# Fitting a minibinder to the DRBM domain of Ribonuclease 3

How do you grip a surface where greasy side chains lie among charges and exposed backbone? That was the problem posed by the DRBM domain of Ribonuclease 3 from Dehalococcoides mccartyi. Leucines and phenylalanines offered surface to bury, while the polar groups beside them would need new partners wherever water was displaced.

The target: DYKSRLQELIQAQLQLTPRYRITNFSGPEHNRLFIAEVYAEDRVFAEGSGRSKKEAETNAAKVALQQFEN

The starting binder, 92 residues long: SKKEAYKKMIEIIEKIIAILKNPTPGSREELEKLFEELKQLIVAGNLPEKWKIISPSLAVQAARAMDDEEKRARVVKQLEEFKAMVEEAAAQ

In silico complex, binder last:
Amino acid sequence: DYKSRLQELIQAQLQLTPRYRITNFSGPEHNRLFIAEVYAEDRVFAEGSGRSKKEAETNAAKVALQQFEN
Amino acid sequence: SKKEAYKKMIEIIEKIIAILKNPTPGSREELEKLFEELKQLIVAGNLPEKWKIISPSLAVQAARAMDDEEKRARVVKQLEEFKAMVEEAAAQ
Repeated sequence: DYKSRLQELIQAQLQLTPRYRITNFSGPEHNRLFIAEVYAEDRVFAEGSGRSKKEAETNAAKVALQQFEN
Repeated sequence: SKKEAYKKMIEIIEKIIAILKNPTPGSREELEKLFEELKQLIVAGNLPEKWKIISPSLAVQAARAMDDEEKRARVVKQLEEFKAMVEEAAAQ
């Protein structure tokens, strides 16, 4: 999965462990959109969105991996 | 050659730093172009894999910092560190 793949890459290349946080959310309670960011120390790798916190985090990891590929 | 790529990377990083210190309305588009040039040099030159992570991470942070002078200063510091890595590689 994307979170595991990102962790392996960041640990191998930077010797850091990525972390996630919810930085924003919007929309009505029954249709909430969450924004997550994935980071390590003071480096932000990407943001992602989703209808749940887990989905937003997974999508942030996916975006980060896409940005690191050619 | 790798030495030519390193020299060009250093020049590009210096341009990015200058923009972050004195941003203008067109800075977002200019930064996007400069970071894309860094990516192309890293990929085409088969340069260290960690730079494929560091460079795009800095691009994300720079874009998010455009309206916040303190955030821009932190990104500048990280760019100086990246420049030092490239300078060290170029000296070998």

The binder's third helix lay across the target's helices and a neighboring strand. Each variant was compared with the parent sequence, meaning the best design up to that point. Every structure and effect here came from computational prediction of the interface, and none was measured.

## V43N+S57G+Q78I

V43N+S57G+Q78I was expected to lower affinity sharply, and no reliable complex emerged. Binder V43 had made no steady contact, but S57 had hydrogen-bonded to the backbone of target V44, and Q78 to target D42. Glycine and isoleucine lack those polar groups, though no single edit could be blamed.

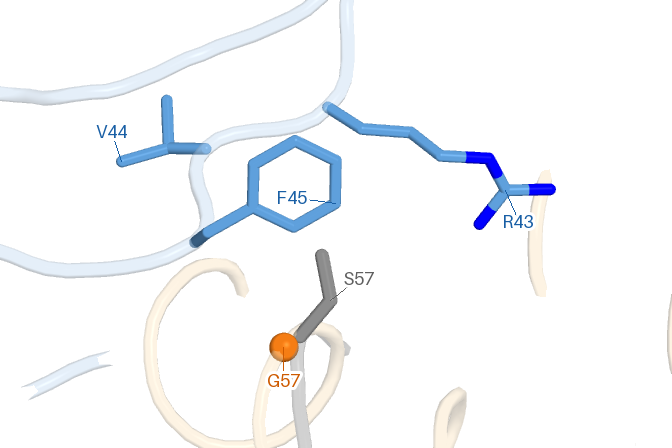
S57G overlaid on the parent's pose near target R43, V44 and F45, with the old side chain gray, the new orange and target residues blue. In every panel, a dashed line is a polar contact in that particular model; the text follows the consensus of the predictions, so the two can differ.

## P56A

Predicted affinity after P56A stood above that of the parent sequence. Alanine rested against target F68, as proline had. Binder K52 gained a hydrogen bond to that residue's backbone and E49 reached target Q13, while I53 and Q61 lost some contacts. Removing a proline probably eased the third helix. This variant became the parent sequence.

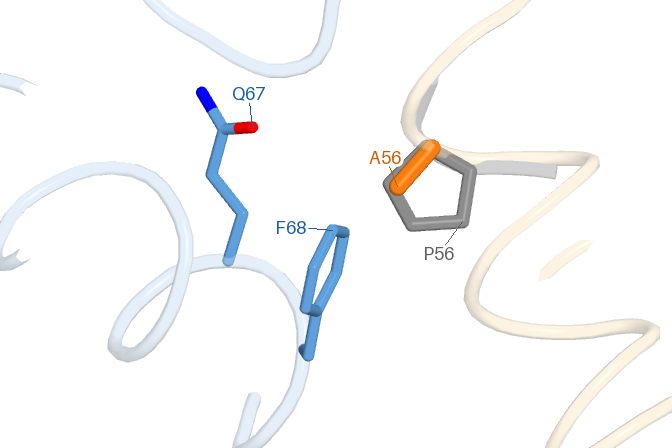
P56A beside target Q67 and F68.

## G45N

G45N had no appreciable effect on predicted binding. Neither residue at this second-helix position steadily touched the target, and glycine stayed.

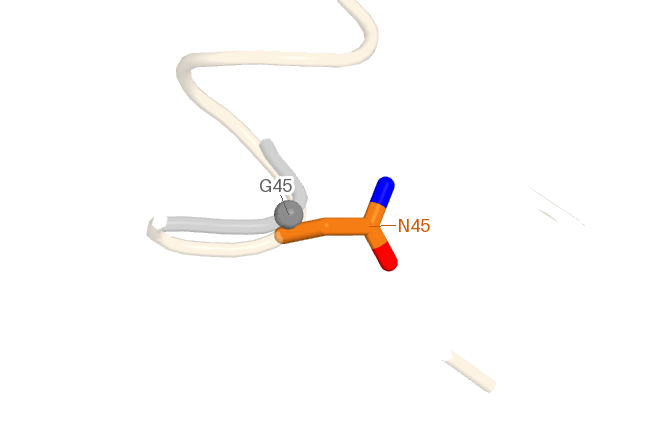
G45N, with no target residue close enough to draw.

## E49I+Q78R

Following E49I+Q78R, the modelled complex showed severely impaired binding. Isoleucine still touched target Q13, but the backbone bond from binder K50 to that glutamine disappeared. Arginine traded hydrogen bonds to target D42 for a salt bridge, while approaching the positive target R43. Repulsion may have contributed, though the edits were not separated.

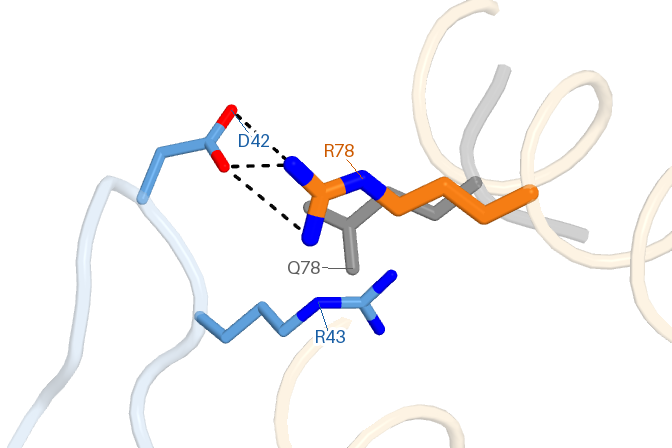
Q78R beside target D42 and R43.

## R64N

R64N was expected to leave affinity intact. Arginine had formed salt bridges with target E37 and E47, whereas asparagine only grazed E47. Those bridges apparently added little, perhaps because water competed for the charges. The parent sequence kept arginine.

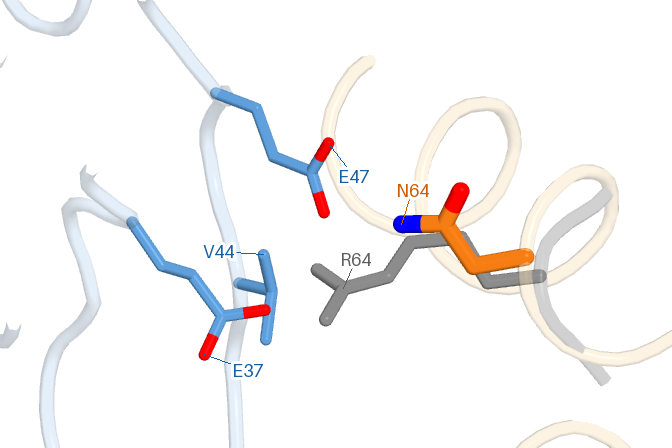
R64N near target E37, V44 and E47.

## K50L

Predicted affinity after K50L stood far below that of the parent sequence, with no dependable binding mode. Lysine had lain against target L14 and bonded through its own backbone to target Q13. Leucine could in principle do both, so the contacts left this loss unexplained.

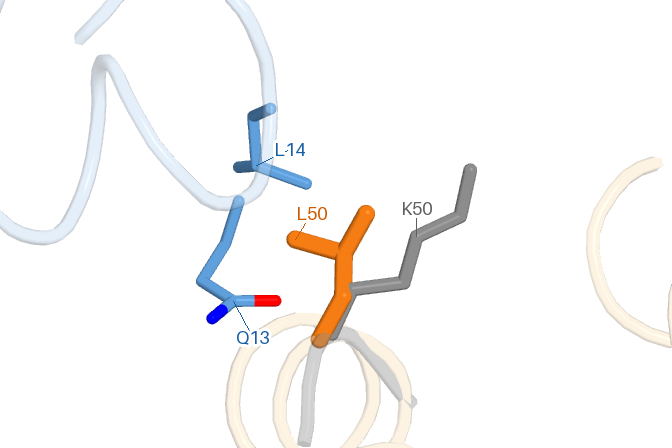
K50L overlaid on the parent's pose beside target Q13 and L14.

## Q61H

Q61H weakened predicted binding. Glutamine had packed against target R43 and V44. Histidine left R43 but hydrogen-bonded to the backbone of target D42 and V44, while binder Q78 lost its bond to the D42 backbone. The new bonds seemingly failed to repay what was displaced.

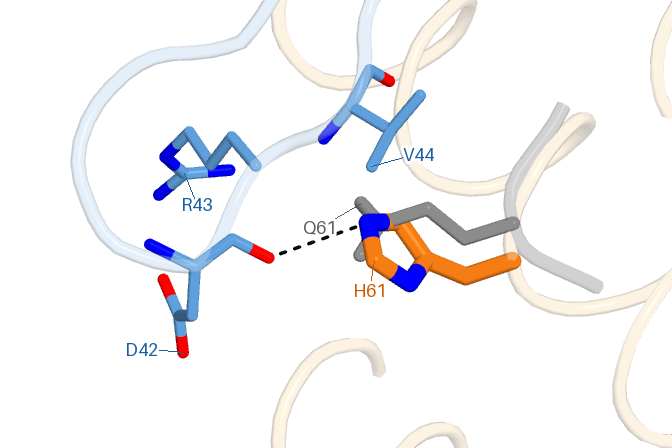
Q61H near target D42, R43 and V44.

## K39E

Following K39E, the model showed greatly impaired binding and no trustworthy pose. This second-helix lysine had only brushed target N70, too little to explain the result. Charge reversal near the target's acidic chain end was one possible cause.

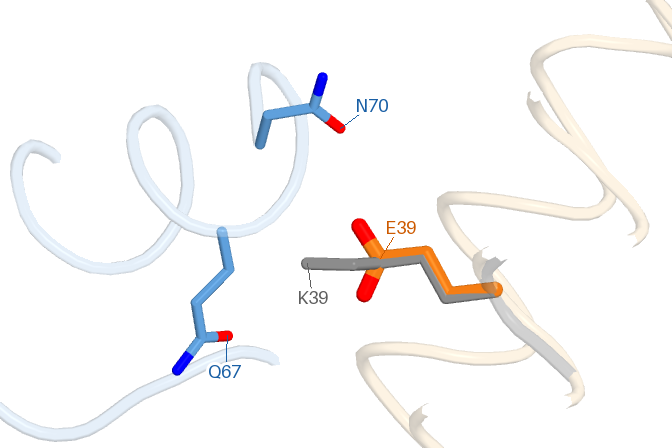
K39E overlaid on the parent's pose near target Q67 and N70.

## K50L+I53F+R64Q

K50L+I53F+R64Q was expected to lower affinity drastically, again without a credible complex. Binder I53 had nestled among target L9, Q13, L14 and F68, where a ring might crowd, and R64Q removed a charge. But K50L alone had already produced such a loss, so the other edits could not be judged.

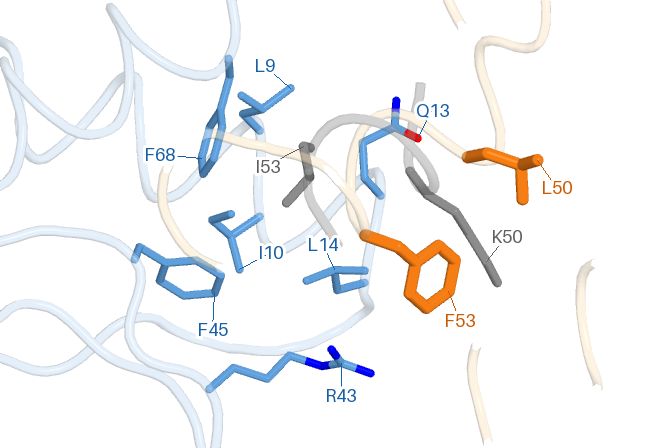
I53F and K50L overlaid on the parent's pose near target L9, I10, Q13, L14 and F68.

## Y6M+V60F

Predicted affinity after Y6M+V60F stood above that of the parent sequence. Binder position 6 made no steady contact either way. At position 60, valine had scarcely reached the target, whereas phenylalanine spread across target V44, F45, A46 and E47. Covering that strand was the likelier source of the gain, though it was not isolated. Both edits were carried forward.

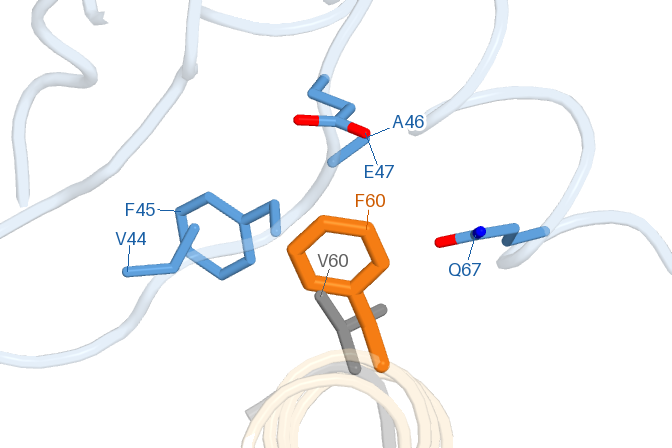
V60F against target V44, F45, A46 and E47.

## E32D+A90V

E32D+A90V made no real difference to computed binding. These conservative edits, in the binder's second and fourth helices, had no lasting target contact before or after. Neither was kept.

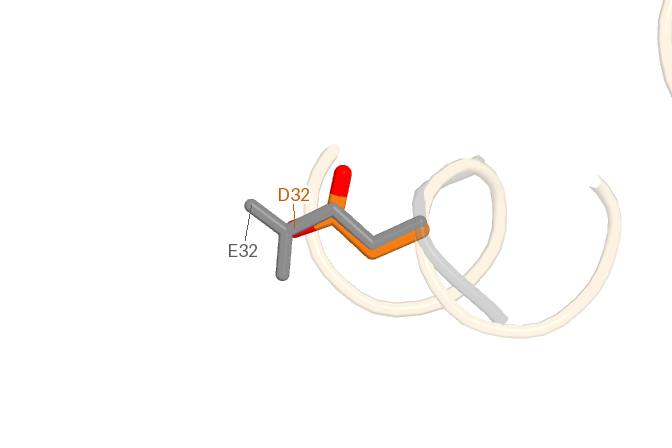
E32D, with no target residue within drawing range.

## E49M+F60Y+Q78L

Following E49M+F60Y+Q78L, the modelled complex showed improved binding. Glutamate had touched only target Q13, while flexible methionine also reached the hydrophobic L9 and F68. Tyrosine preserved the ring's strand contacts and added a hydrogen bond to target E37. Leucine kept packing against target D42 but gave up a bond to its backbone, which binder Q61 now bonded instead. Any of these could have helped, and all three entered the parent sequence.

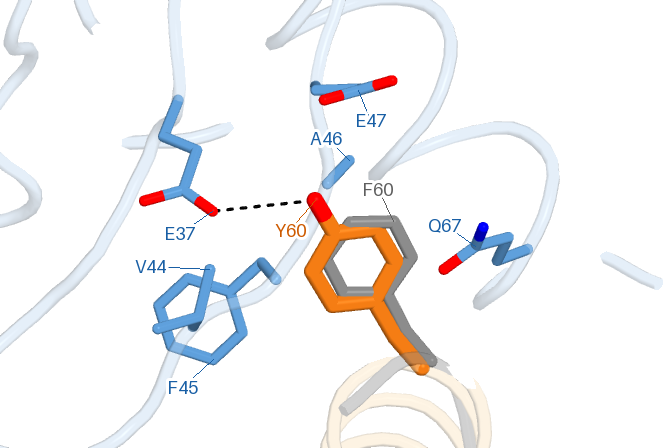
F60Y beside target E37 and the strand from V44 to E47.

## K50A+S57Y+L78N

K50A+S57Y+L78N was expected to lower affinity steeply, and no convincing pose was found. Alanine shortened the side chain facing target L14, and asparagine put a polar group against target D42. Tyrosine was probably bulky for serine's place at the backbone of target V44, but the contributions could not be disentangled.

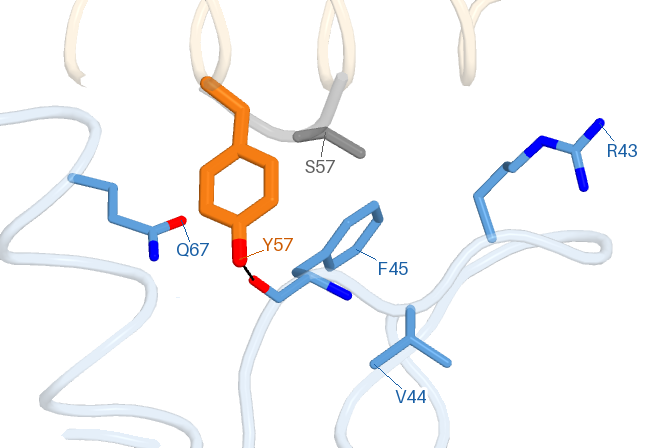
S57Y near target R43, V44, F45 and Q67.

## K50Y

Predicted affinity after K50Y stood below that of the parent sequence. Tyrosine retained the backbone bond to target Q13 and packed against both Q13 and L14, although binder K52 stopped packing against target F68. With leucine also disfavored, something beyond packing, perhaps lysine's charge or flexibility, seemed to matter.

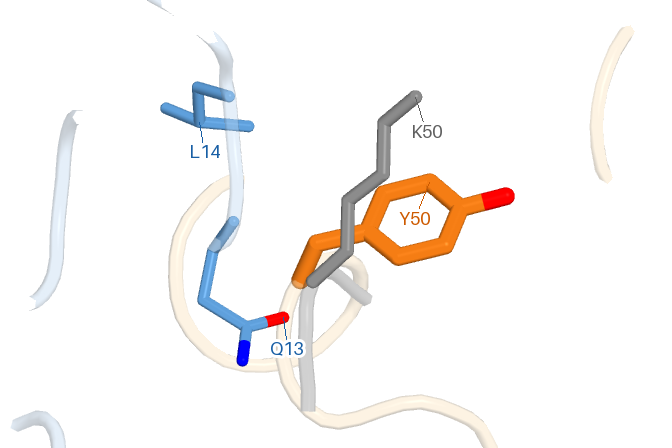
K50Y beside target Q13 and L14.

## Q61E

Q61E greatly weakened predicted binding. Glutamate kept the contacts with target V44 but lost the packing against target R43 and the bond to the D42 backbone. Unlike glutamine, its side chain cannot ordinarily donate a hydrogen bond, and it brought negative charge near that aspartate. Both differences plausibly hurt.

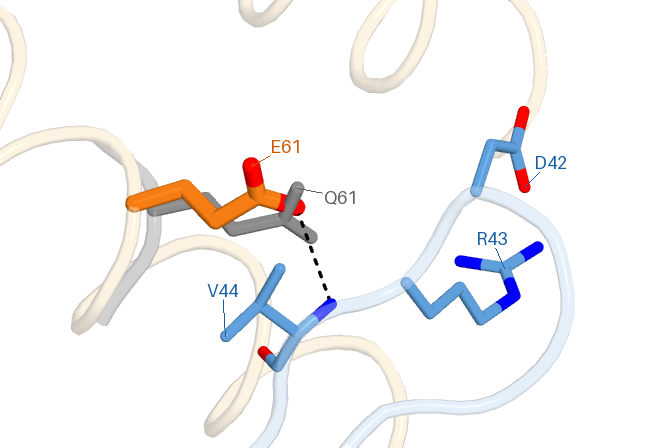
Q61E near target D42, R43 and V44.

## K52L

Following K52L, the computed complex showed markedly impaired binding. Leucine still packed against target F68 but lost lysine's hydrogen bond to its backbone. That suggested the amino group mattered here, where the target's helix ended and carbonyls would be exposed.

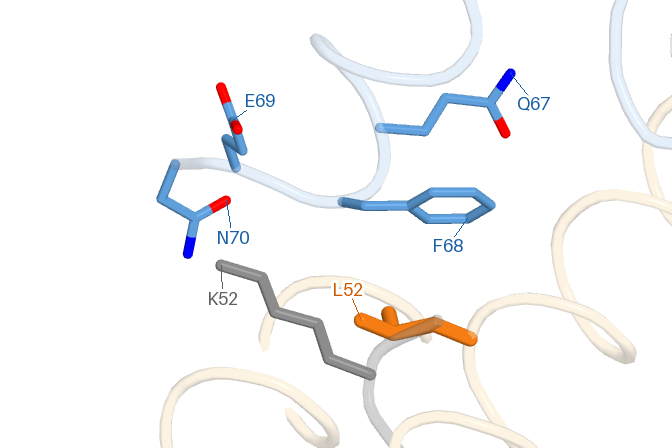
K52L beside target Q67, F68, E69 and N70.

## K50L+Q61R

K50L+Q61R was expected to lower affinity severely, leaving no reliable arrangement of the chains. Arginine replaced a glutamine bonded to the backbone of target D42 and V44, close to the positive R43. Yet K50L had been enough for such a loss in an earlier parent sequence, so arginine's own effect remained unknown.

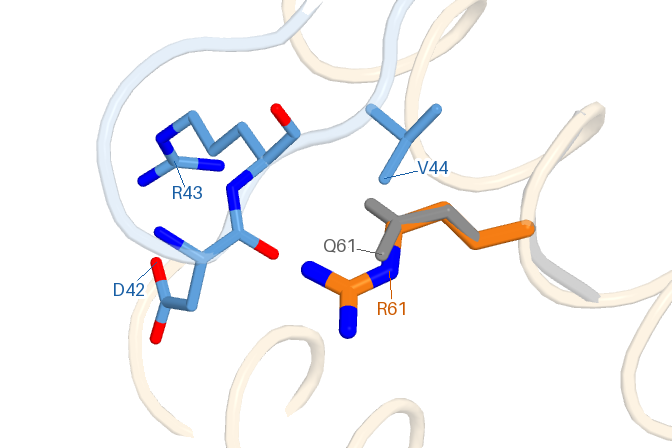
Q61R overlaid on the parent's pose near target D42, R43 and V44.

## R74K+L78N

Predicted affinity after R74K+L78N stood below that of the parent sequence. Binder position 74 made no steady contact in either form. Asparagine replaced leucine's packing with a hydrogen bond to target D42, while binder Q61 lost its contact with target R43 and its bond to the V44 backbone. That disturbance may have outweighed the new bond.

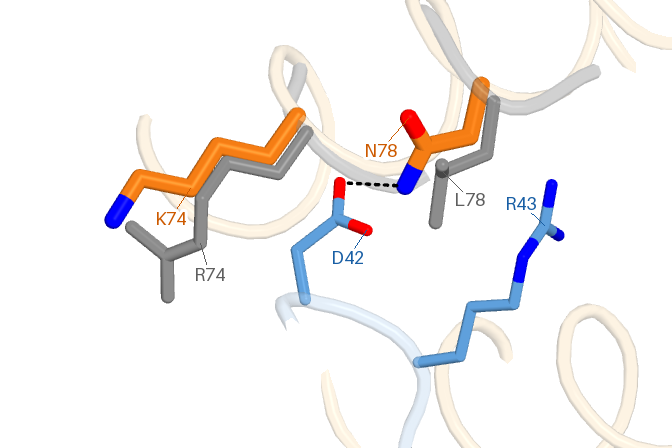
L78N and R74K, with target D42 and R43.

## What the predictions favored

The best design was the E49M+F60Y+Q78L variant. It differed from the start by Y6M+E49M+P56A+V60Y+Q78L, with a confidently modelled interface and far better predicted binding.

Its sequence: SKKEAMKKMIEIIEKIIAILKNPTPGSREELEKLFEELKQLIVAGNLPMKWKIISASLAYQAARAMDDEEKRARVVKLLEEFKAMVEEAAAQ

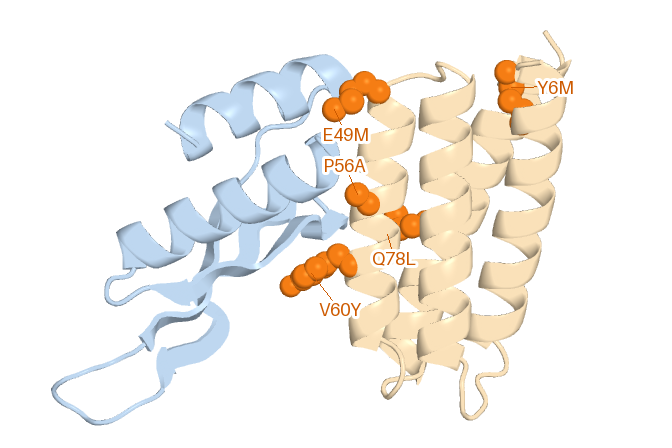
The final complex, with the target pale blue, the binder pale orange and side chains that differ from the start as orange spheres.

The binder's third helix carried most of the interface. Against the patch formed by target L9, I10, L14 and F68, the predictions favored a design with hydrophobic M49, I53 and I54, and alanine over proline at 56. Along the target strand, they favored an aromatic residue at 60, with tyrosine also reaching target E37. Binder L78 lay against target D42, though its benefit was never isolated.

The predictions also favored hydrogen-bonding partners for exposed target backbone: lysine at 52, neutral glutamine at 61 and, less certainly, a small serine at 57. Lysine was preferred at 39 and 50, while the salt bridges from R64 appeared dispensable. The choices to avoid were acids at 39 or 61, histidine at 61, leucine at 50 or 52, and tyrosine at 50.